Designing a minibinder against an ArsR family transcriptional regulator

The target was an ArsR family transcriptional regulator from Nitrososphaerota, possibly a single domain of it: MSANHGQLVFTRFNHTEIAILTLLVKKSLHVRALRRELADNGAVSKHLKHLEELDLIKREKIKGRIINILTPKGRQVAKTFKILVV

The starting minibinder was: MTERQRKIVERYRKKAKELLPDASESVKELFEELVAEGMEELGADLFVPMNDEDGNAFIIVRIGGQWYLVEPQ

Modelled complex:
């Protein structure tokens, strides 16, 4: 959920998005690997798009595959979740 | 800012310092705005304020067991 409160924007994390970020701390992964690691593989692409919109991941084409990579901001967020959620 | 709000800010600022030891002035301003917006009434119980590499402030907040990214507009 994304909502404005005066000068603030709130964007809610889905549990799958938290799991994606935590997995990407260890190494960058293509979507197929993320689906394999996660129980909710039907929504992974939608969550990756949302994380990209938040500037928490970027997607790069490497050897014909699109690899999902934490941005510096995304790495800070993911490490926070690794400490507080996992 | 009320004394109650100030105590809330100090409690969560101390927690954030343990996780992210440097707090910029922009992060302090964002955090104080969150408290002024009545985050306790919303059920917020954890705040982790940060800056991105460009110095833009953001906060990870837990509200009612759910996690949020909070950014200036």
């Amino acid at each position: 959920m994304s909502a404005n409160h005066g000068q603030l924007v709130f964007t809610r994390f889905n549990h799958t998005e938290i799991a994606i970020l935590t997995l990407l701390v260890k190494k960058s992964l293509h979507v197929r690997a993320l689906r394999r690691e996660l129980a909710d593989n039907g929504a992974v692409s939608k969550h990756l798009k949302h994380l990209e919109e938040l500037d928490l991941i970027k997607r790069e084409k490497i050897k014909g595959r699109i690899i999902n990579i934490l941005t510096p901001k995304g790495r800070q967020v993911a490490k926070t979740f690794k400490i507080l959620v996992v | 800012m009320t004394e109650r709000q100030r105590k809330i800010v100090e409690r969560y600022r101390k927690k954030a310092k343990e996780l992210l030891p440097d707090a910029s002035e922009s992060v302090k301003e964002l955090f104080e705005e969150l408290v002024a917006e009545g985050m306790e009434e919303l059920g917020a119980d954890l705040f982790v304020p940060m800056n991105d590499e460009d110095g833009n402030a953001f906060i990870i907040v837990r509200i009612g067991g759910q996690w949020y990214l909070v950014e200036p507009q």

All structures and binding changes here were computed predictions, not laboratory measurements.

1. We began with three swaps in the binder, E37R, F58N and V70R, and predicted binding deteriorated sharply. F58 had rested against the target's K73 and V77, V70 against its L8 and F10, while E37 only grazed its H5 and L8. The variant could not be placed reliably, perhaps because two hydrophobic contact residues had turned polar. The starting design remained our template, the best so far.

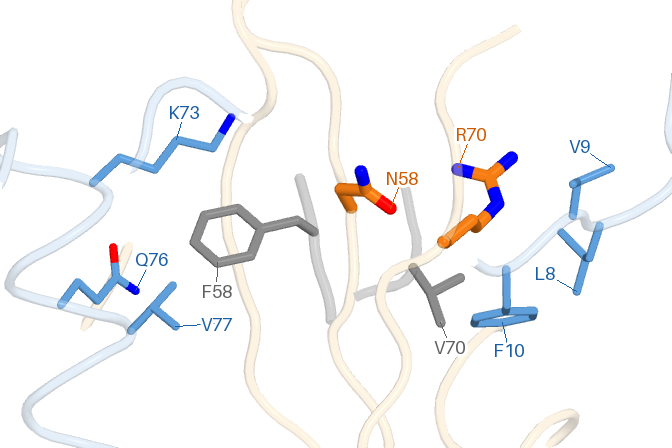
V70R and F58N near target L8, F10, K73 and V77, with old side chains gray, new ones orange and target residues blue. Dashes in these pictures mark polar contacts in a single prediction; a bond that most other predictions lack is treated as absent in the text.

2. Next came Q66E and Y68W, on the binder's third strand, a pair predicted to enhance affinity. E66 lay against target R12, to which glutamine had hydrogen-bonded, and W68 kept tyrosine's contacts with target F10, T11 and R12. Binder M1, R6 and V9 gathered around F10 as L34 left it. Both a complementary charge and a broader ring plausibly suited this patch, and the pair entered the template.

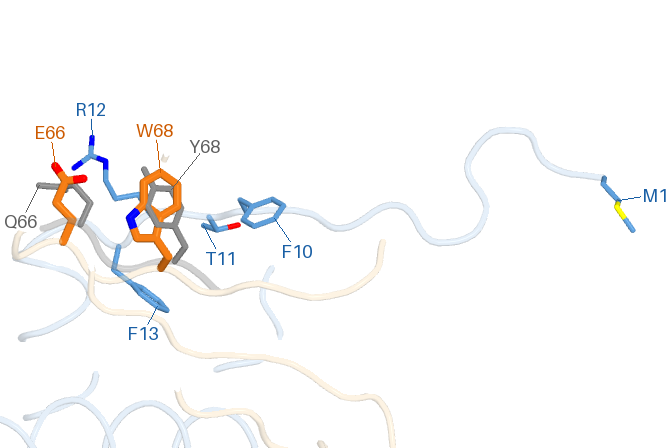
Y68W and Q66E beside target F10, T11, R12 and F13.

3. M39K, V48N and R62I were flagged as probably binding far more loosely than the template. V48, on the first strand, had touched target T80, and R62, on the second, target L84. Neither replacement held on, and the binder sat differently. Position 39 had no lasting contact either way. No single swap could be blamed.

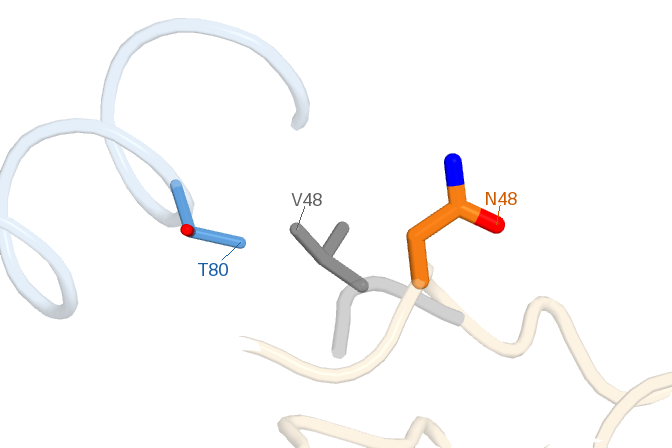
V48N beside target T80.

4. After I60L and L69V, modelled binding fell steeply. On the second strand, L60 kept target T80 but exchanged V77 for F81. On the third, V69 retained the backbone hydrogen bond to target T11 and the contact with F13, but lost L54. Valine was probably too short to fill that space, though its effect was not isolated.

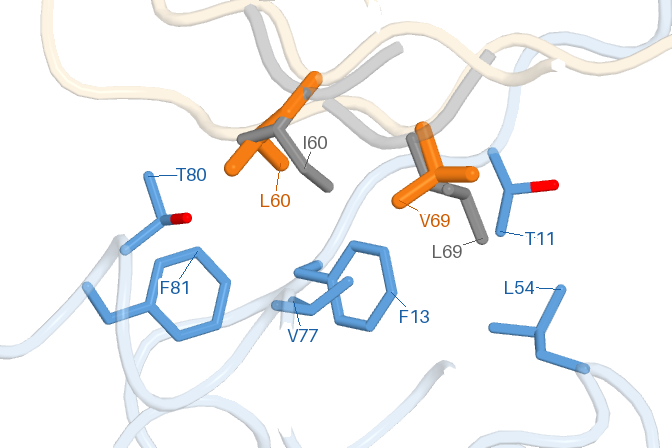
L69V and I60L among target F13, L54, V77, T80 and F81.

5. R6L and E10D, in the binder's first helix, were computed to be strongly affinity-reducing. L6 still met target F10 and added H5, while D10 still met target L8. Binder Q73 even gained a hydrogen bond to target N4. The contacts did not explain this result.

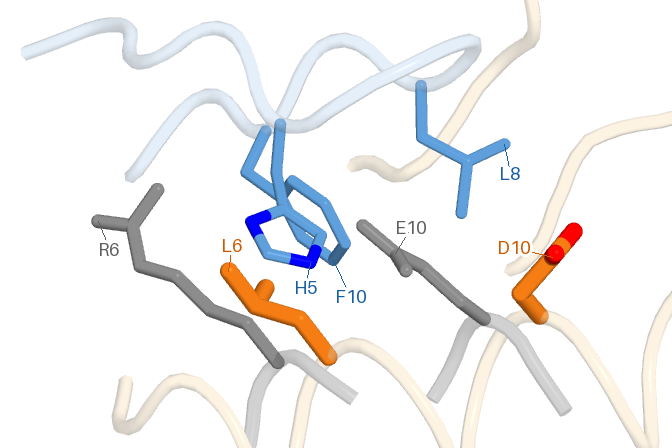
R6L and E10D with target H5, L8 and F10.

6. M1Q and R6Y gave a binder expected to be looser than the template. Both original residues, near the binder's amino terminus, had leaned on target F10, and neither replacement did. Binder V9 also left F10, and E10 and R13 left target L8. New contacts elsewhere apparently did not compensate for the first helix letting go.

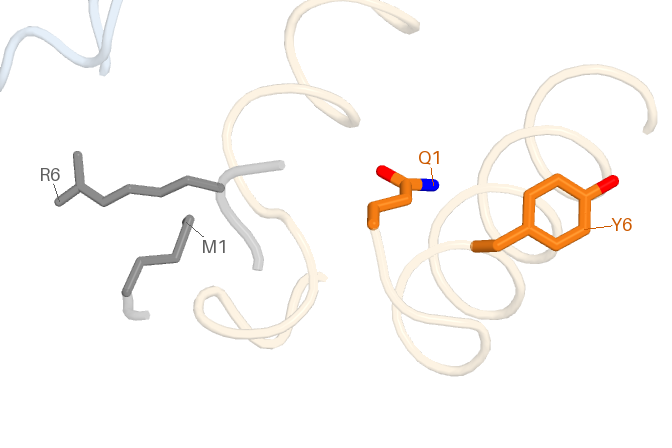
M1Q and R6Y, with the old binder laid onto the new pose and no target residue close enough to draw.

7. With E10Q and I60L, predicted binding deteriorated. Q10 lost the glutamate's contact with target L8. L60 kept target V77 and T80 and added F13 and F81, yet binder R62 left target L84 and binder W67 left T80. The same losses had appeared in step 4, suggesting that leucine's shape disturbed its neighbours.

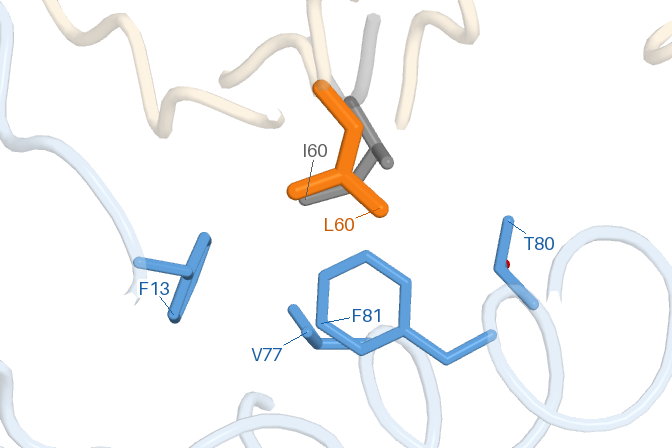
I60L among target F13, V77, T80 and F81.

8. The prediction for R6K and D45T was a large reduction in affinity. K6 lost the arginine's hold on target F10, and T45, on the first strand, lost a marginal contact with target L84. Binder M1, V9 and E10 also withdrew from target F10 and L8, where the second helix's E33 and L34 moved in, possibly a poor exchange.

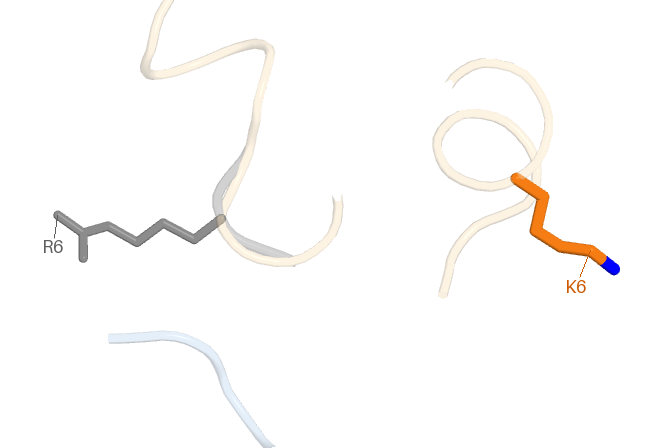
R6K, with the old binder laid onto the new pose and no target residue close enough to draw.

9. M50D and N51I, on the first strand, were flagged as probably much looser. M50 had lain across target Q76 and T80, and aspartate hydrogen-bonded to both instead. I51 merely brushed Q76, losing the backbone hydrogen bond, and binder L69 left target L54. The new polar bonds seemingly did not repay these losses.

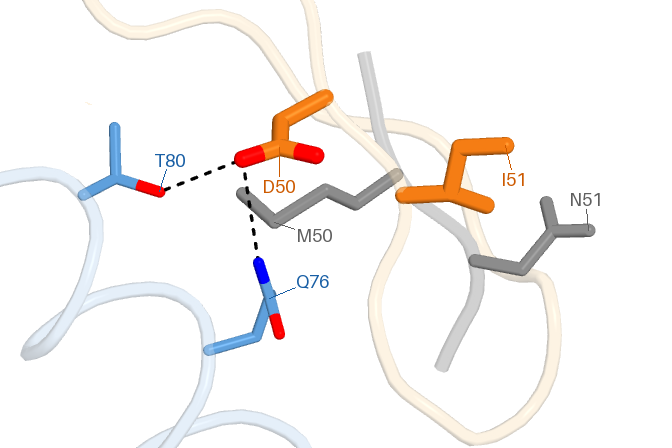
M50D and N51I beside target Q76 and T80.

10. Following M1W and L69M, computed binding weakened. W1 gave up methionine's contact with target F10, and binder R6, V9 and E10 lost their contacts too. M69 kept all of leucine's partners and added target K73. That pointed toward trouble at the amino terminus, without clearing M69.

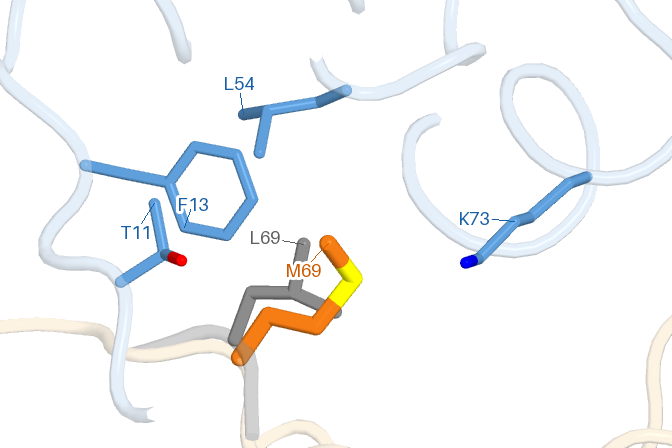
L69M among target T11, F13, L54 and K73.

11. L69R and E71I, on the third strand, were predicted to reduce affinity greatly. Their backbone hydrogen bonds to target T11 and V9 survived, but I71 could not make glutamate's salt bridge to target K73, and the binder moved. R69 also brought a charge against the target's hydrophobic F13 and L54. Either change could have been costly.

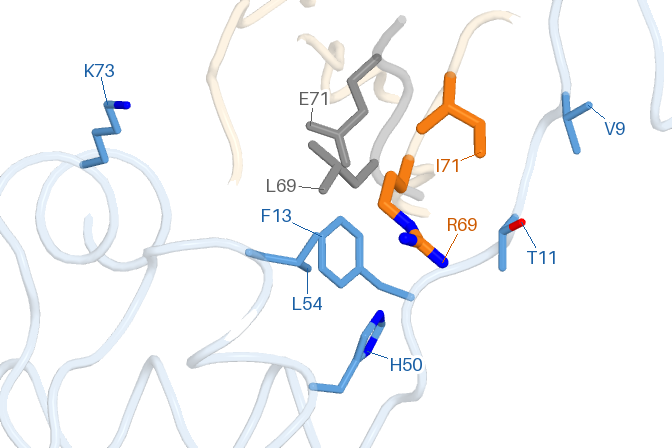
L69R and E71I near target V9, T11, F13, L54 and K73.

12. R6K, M39K and V48N came out as probably tighter than the template. K6 kept the contact with target F10, K39 remained off the interface, and N48 replaced valine's nonpolar contact with a hydrogen bond to target T80, a plausible source of the gain. Each swap had appeared in a losing combination, in step 3 or 8, so context evidently mattered. All three joined the template.

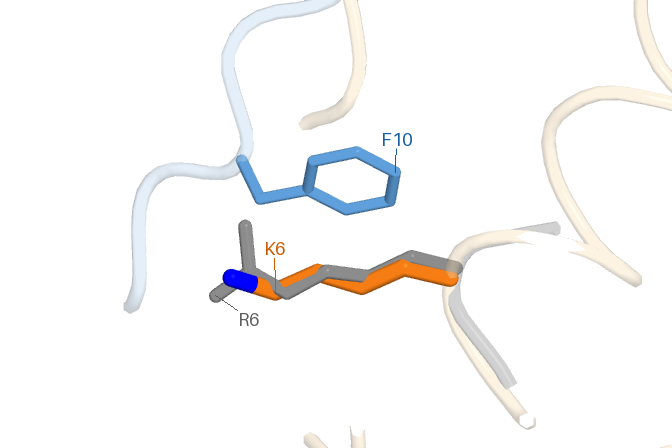
R6K beside target F10.

13. After V70F and Q73F, near the binder's carboxyl end, predicted binding deteriorated markedly. F73 preserved glutamine's backbone bond to target Q7 and its contact with target V9. F70 kept target F10 but lost L8, and binder M1 and K6 came away from F10. A ring at position 70 may have crowded that cluster.

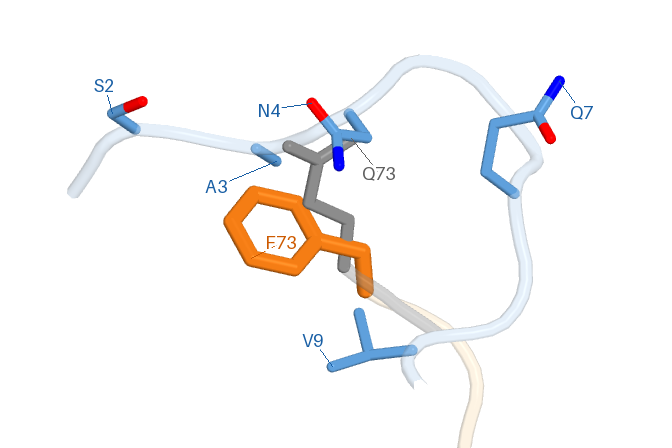
Q73F near target S2, A3, N4, Q7 and V9.

14. R13Q, E66D and L69R were modelled as severely affinity-reducing. In the template, R13 had touched target L8, E66 had formed a salt bridge with target R12, and L69 had nestled against target F13 and L54. No dependable arrangement emerged for the variant. Arginine in that hydrophobic site was again a suspect, though not the only one.

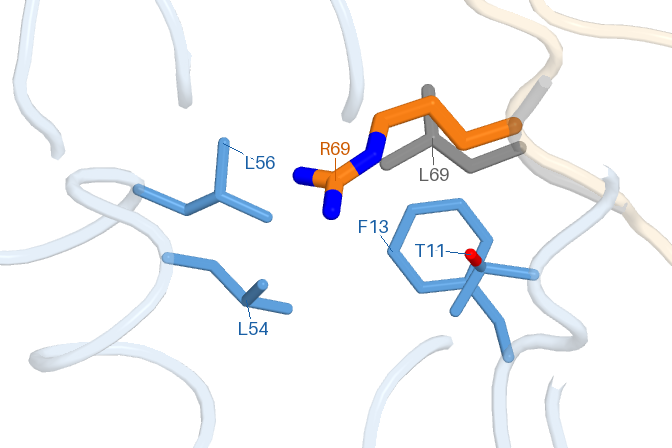
L69R with target T11, F13, L54 and L56.

15. I60S and V70W were expected to bind far more loosely than the template. I60 had covered target V77 and T80, and V70 target L8 and F10. The new complex was too uncertain to read, but serine might have left a gap at one hydrophobic patch while tryptophan overfilled the other.

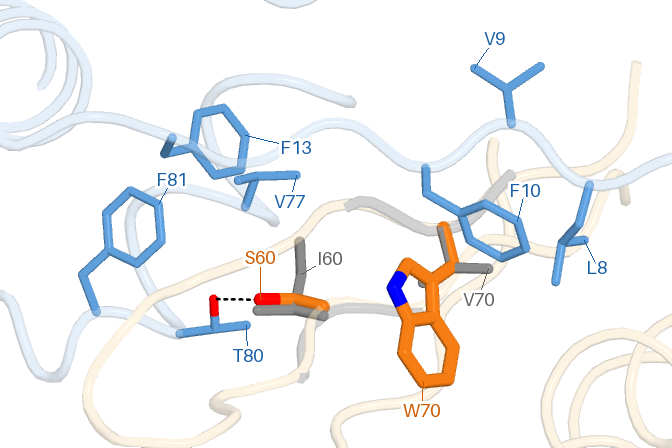
V70W and I60S with target L8, F10, V77 and T80.

16. With E53D and F58V, modelled binding dropped a long way. The shorter D53, in a loop, no longer reached target P72, and V58 lost the ring's contacts with target K73, Q76 and V77. Binder N51's backbone bond to Q76 also went. Together with step 1, this suggested that position 58 needed a large side chain.

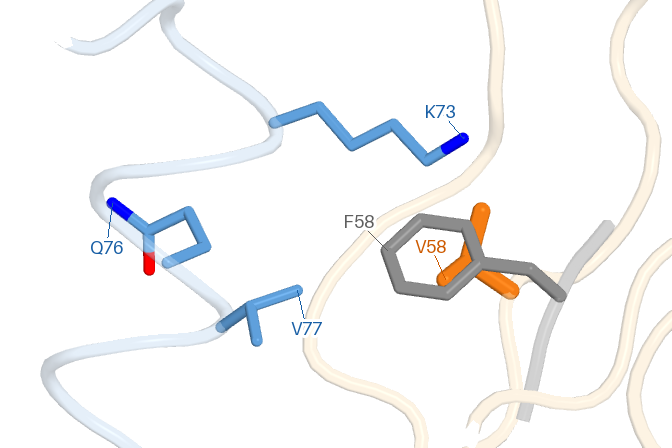
F58V beside target K73, Q76 and V77.

17. For R62I, W68I and L69R, the computed verdict was a heavy loss of affinity. R62 had met target L84, W68 had spanned target F10 to R12, and L69 had touched target F13 and L54. The variant found no trustworthy placement, so the missing ring and the charge at 69 remained only possible causes.

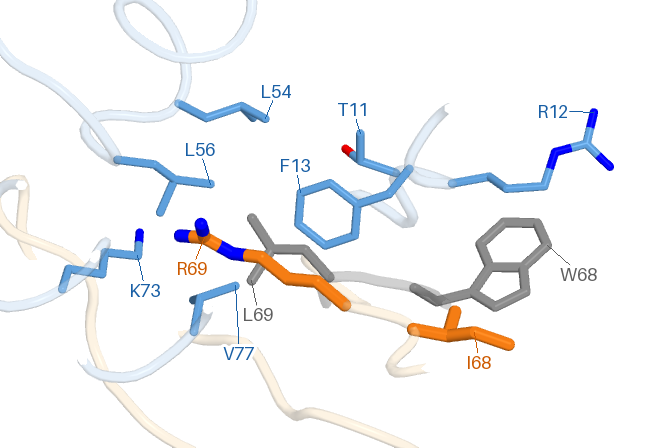
L69R and W68I, with the variant laid onto the earlier design's pose, near target T11, R12, F13 and L54.

18. E53K and L69M were flagged as probably much looser. K53 lost the contact with target P72, and its positive charge may have been unwelcome near target K73. M69 again kept leucine's partners and added K73, while binder L46 left target T80 and I83. Neither swap was tested alone.

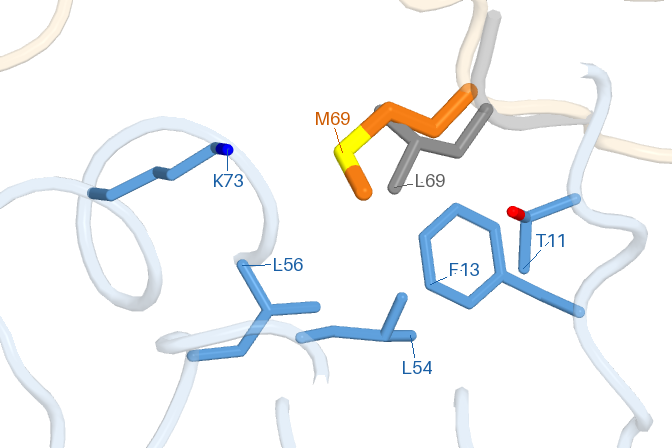
L69M among target T11, F13, L54, L56 and K73.

19. After N51Q and L69Y, predicted binding deteriorated greatly. Q51 lost the backbone hydrogen bond to target Q76. Y69 kept leucine's contacts and hydrogen-bonded to target K73, but binder K6 left target F10, and binder E10 and R13 left target L8. The bulkier ring may have unsettled the wider fit, although the lost bond could also have mattered.

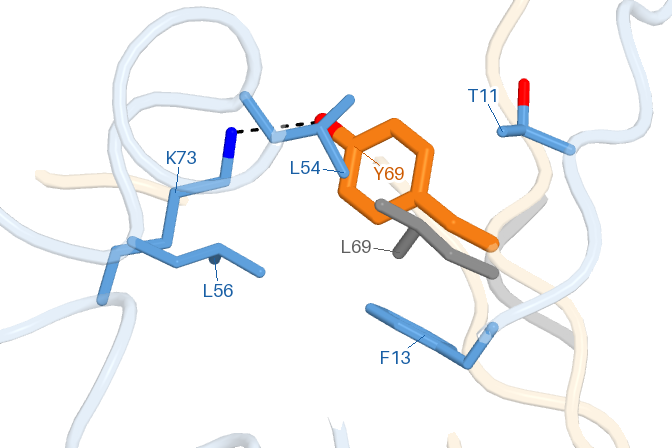
L69Y among target T11, F13, L54, L56 and K73.

The best design was therefore the template from step 12, carrying R6K, M39K, V48N, Q66E and Y68W. It had a confidently modelled interface and was predicted to bind far better than the start: MTERQKKIVERYRKKAKELLPDASESVKELFEELVAEGKEELGADLFNPMNDEDGNAFIIVRIGGEWWLVEPQ

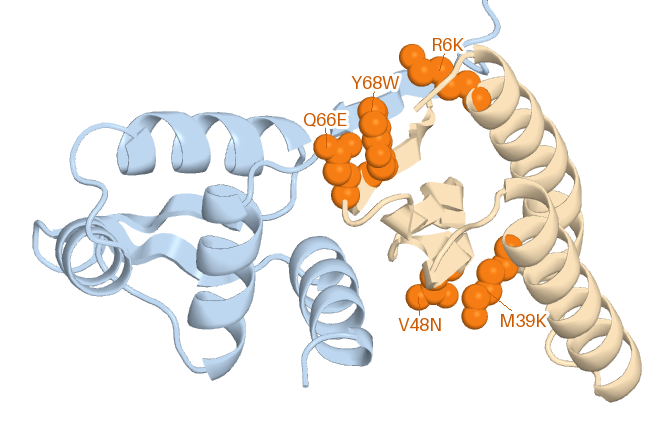
The final complex, with the target pale blue, the binder pale orange and side chains that differ from the start as orange spheres.

So what did this target want? The predictions favored a binder strand that paired with the target's backbone, joining binder positions 67, 69, 71 and 73 to target F13, T11, V9 and Q7. Along it they favored glutamates at 66 and 71, opposite target R12 and K73, tryptophans at 67 and 68, leucine at 69 and a compact valine at 70.

Against the target's helical surface, the preferred design placed hydrophobic L46, F58 and I60, hydrogen-bonding N48 and N51, and the long side chains of E53 and R62. Its M1 and first helix covered target F10 and L8.

The predictions argued against a charge or a different shape at binder position 69, bulk or charge at 70, smaller residues at 58 and 60, and swaps that drew the first helix away. Extra contacts alone did not ensure better predicted binding. Since every step combined swaps, these preferences remained inferences about residues working together.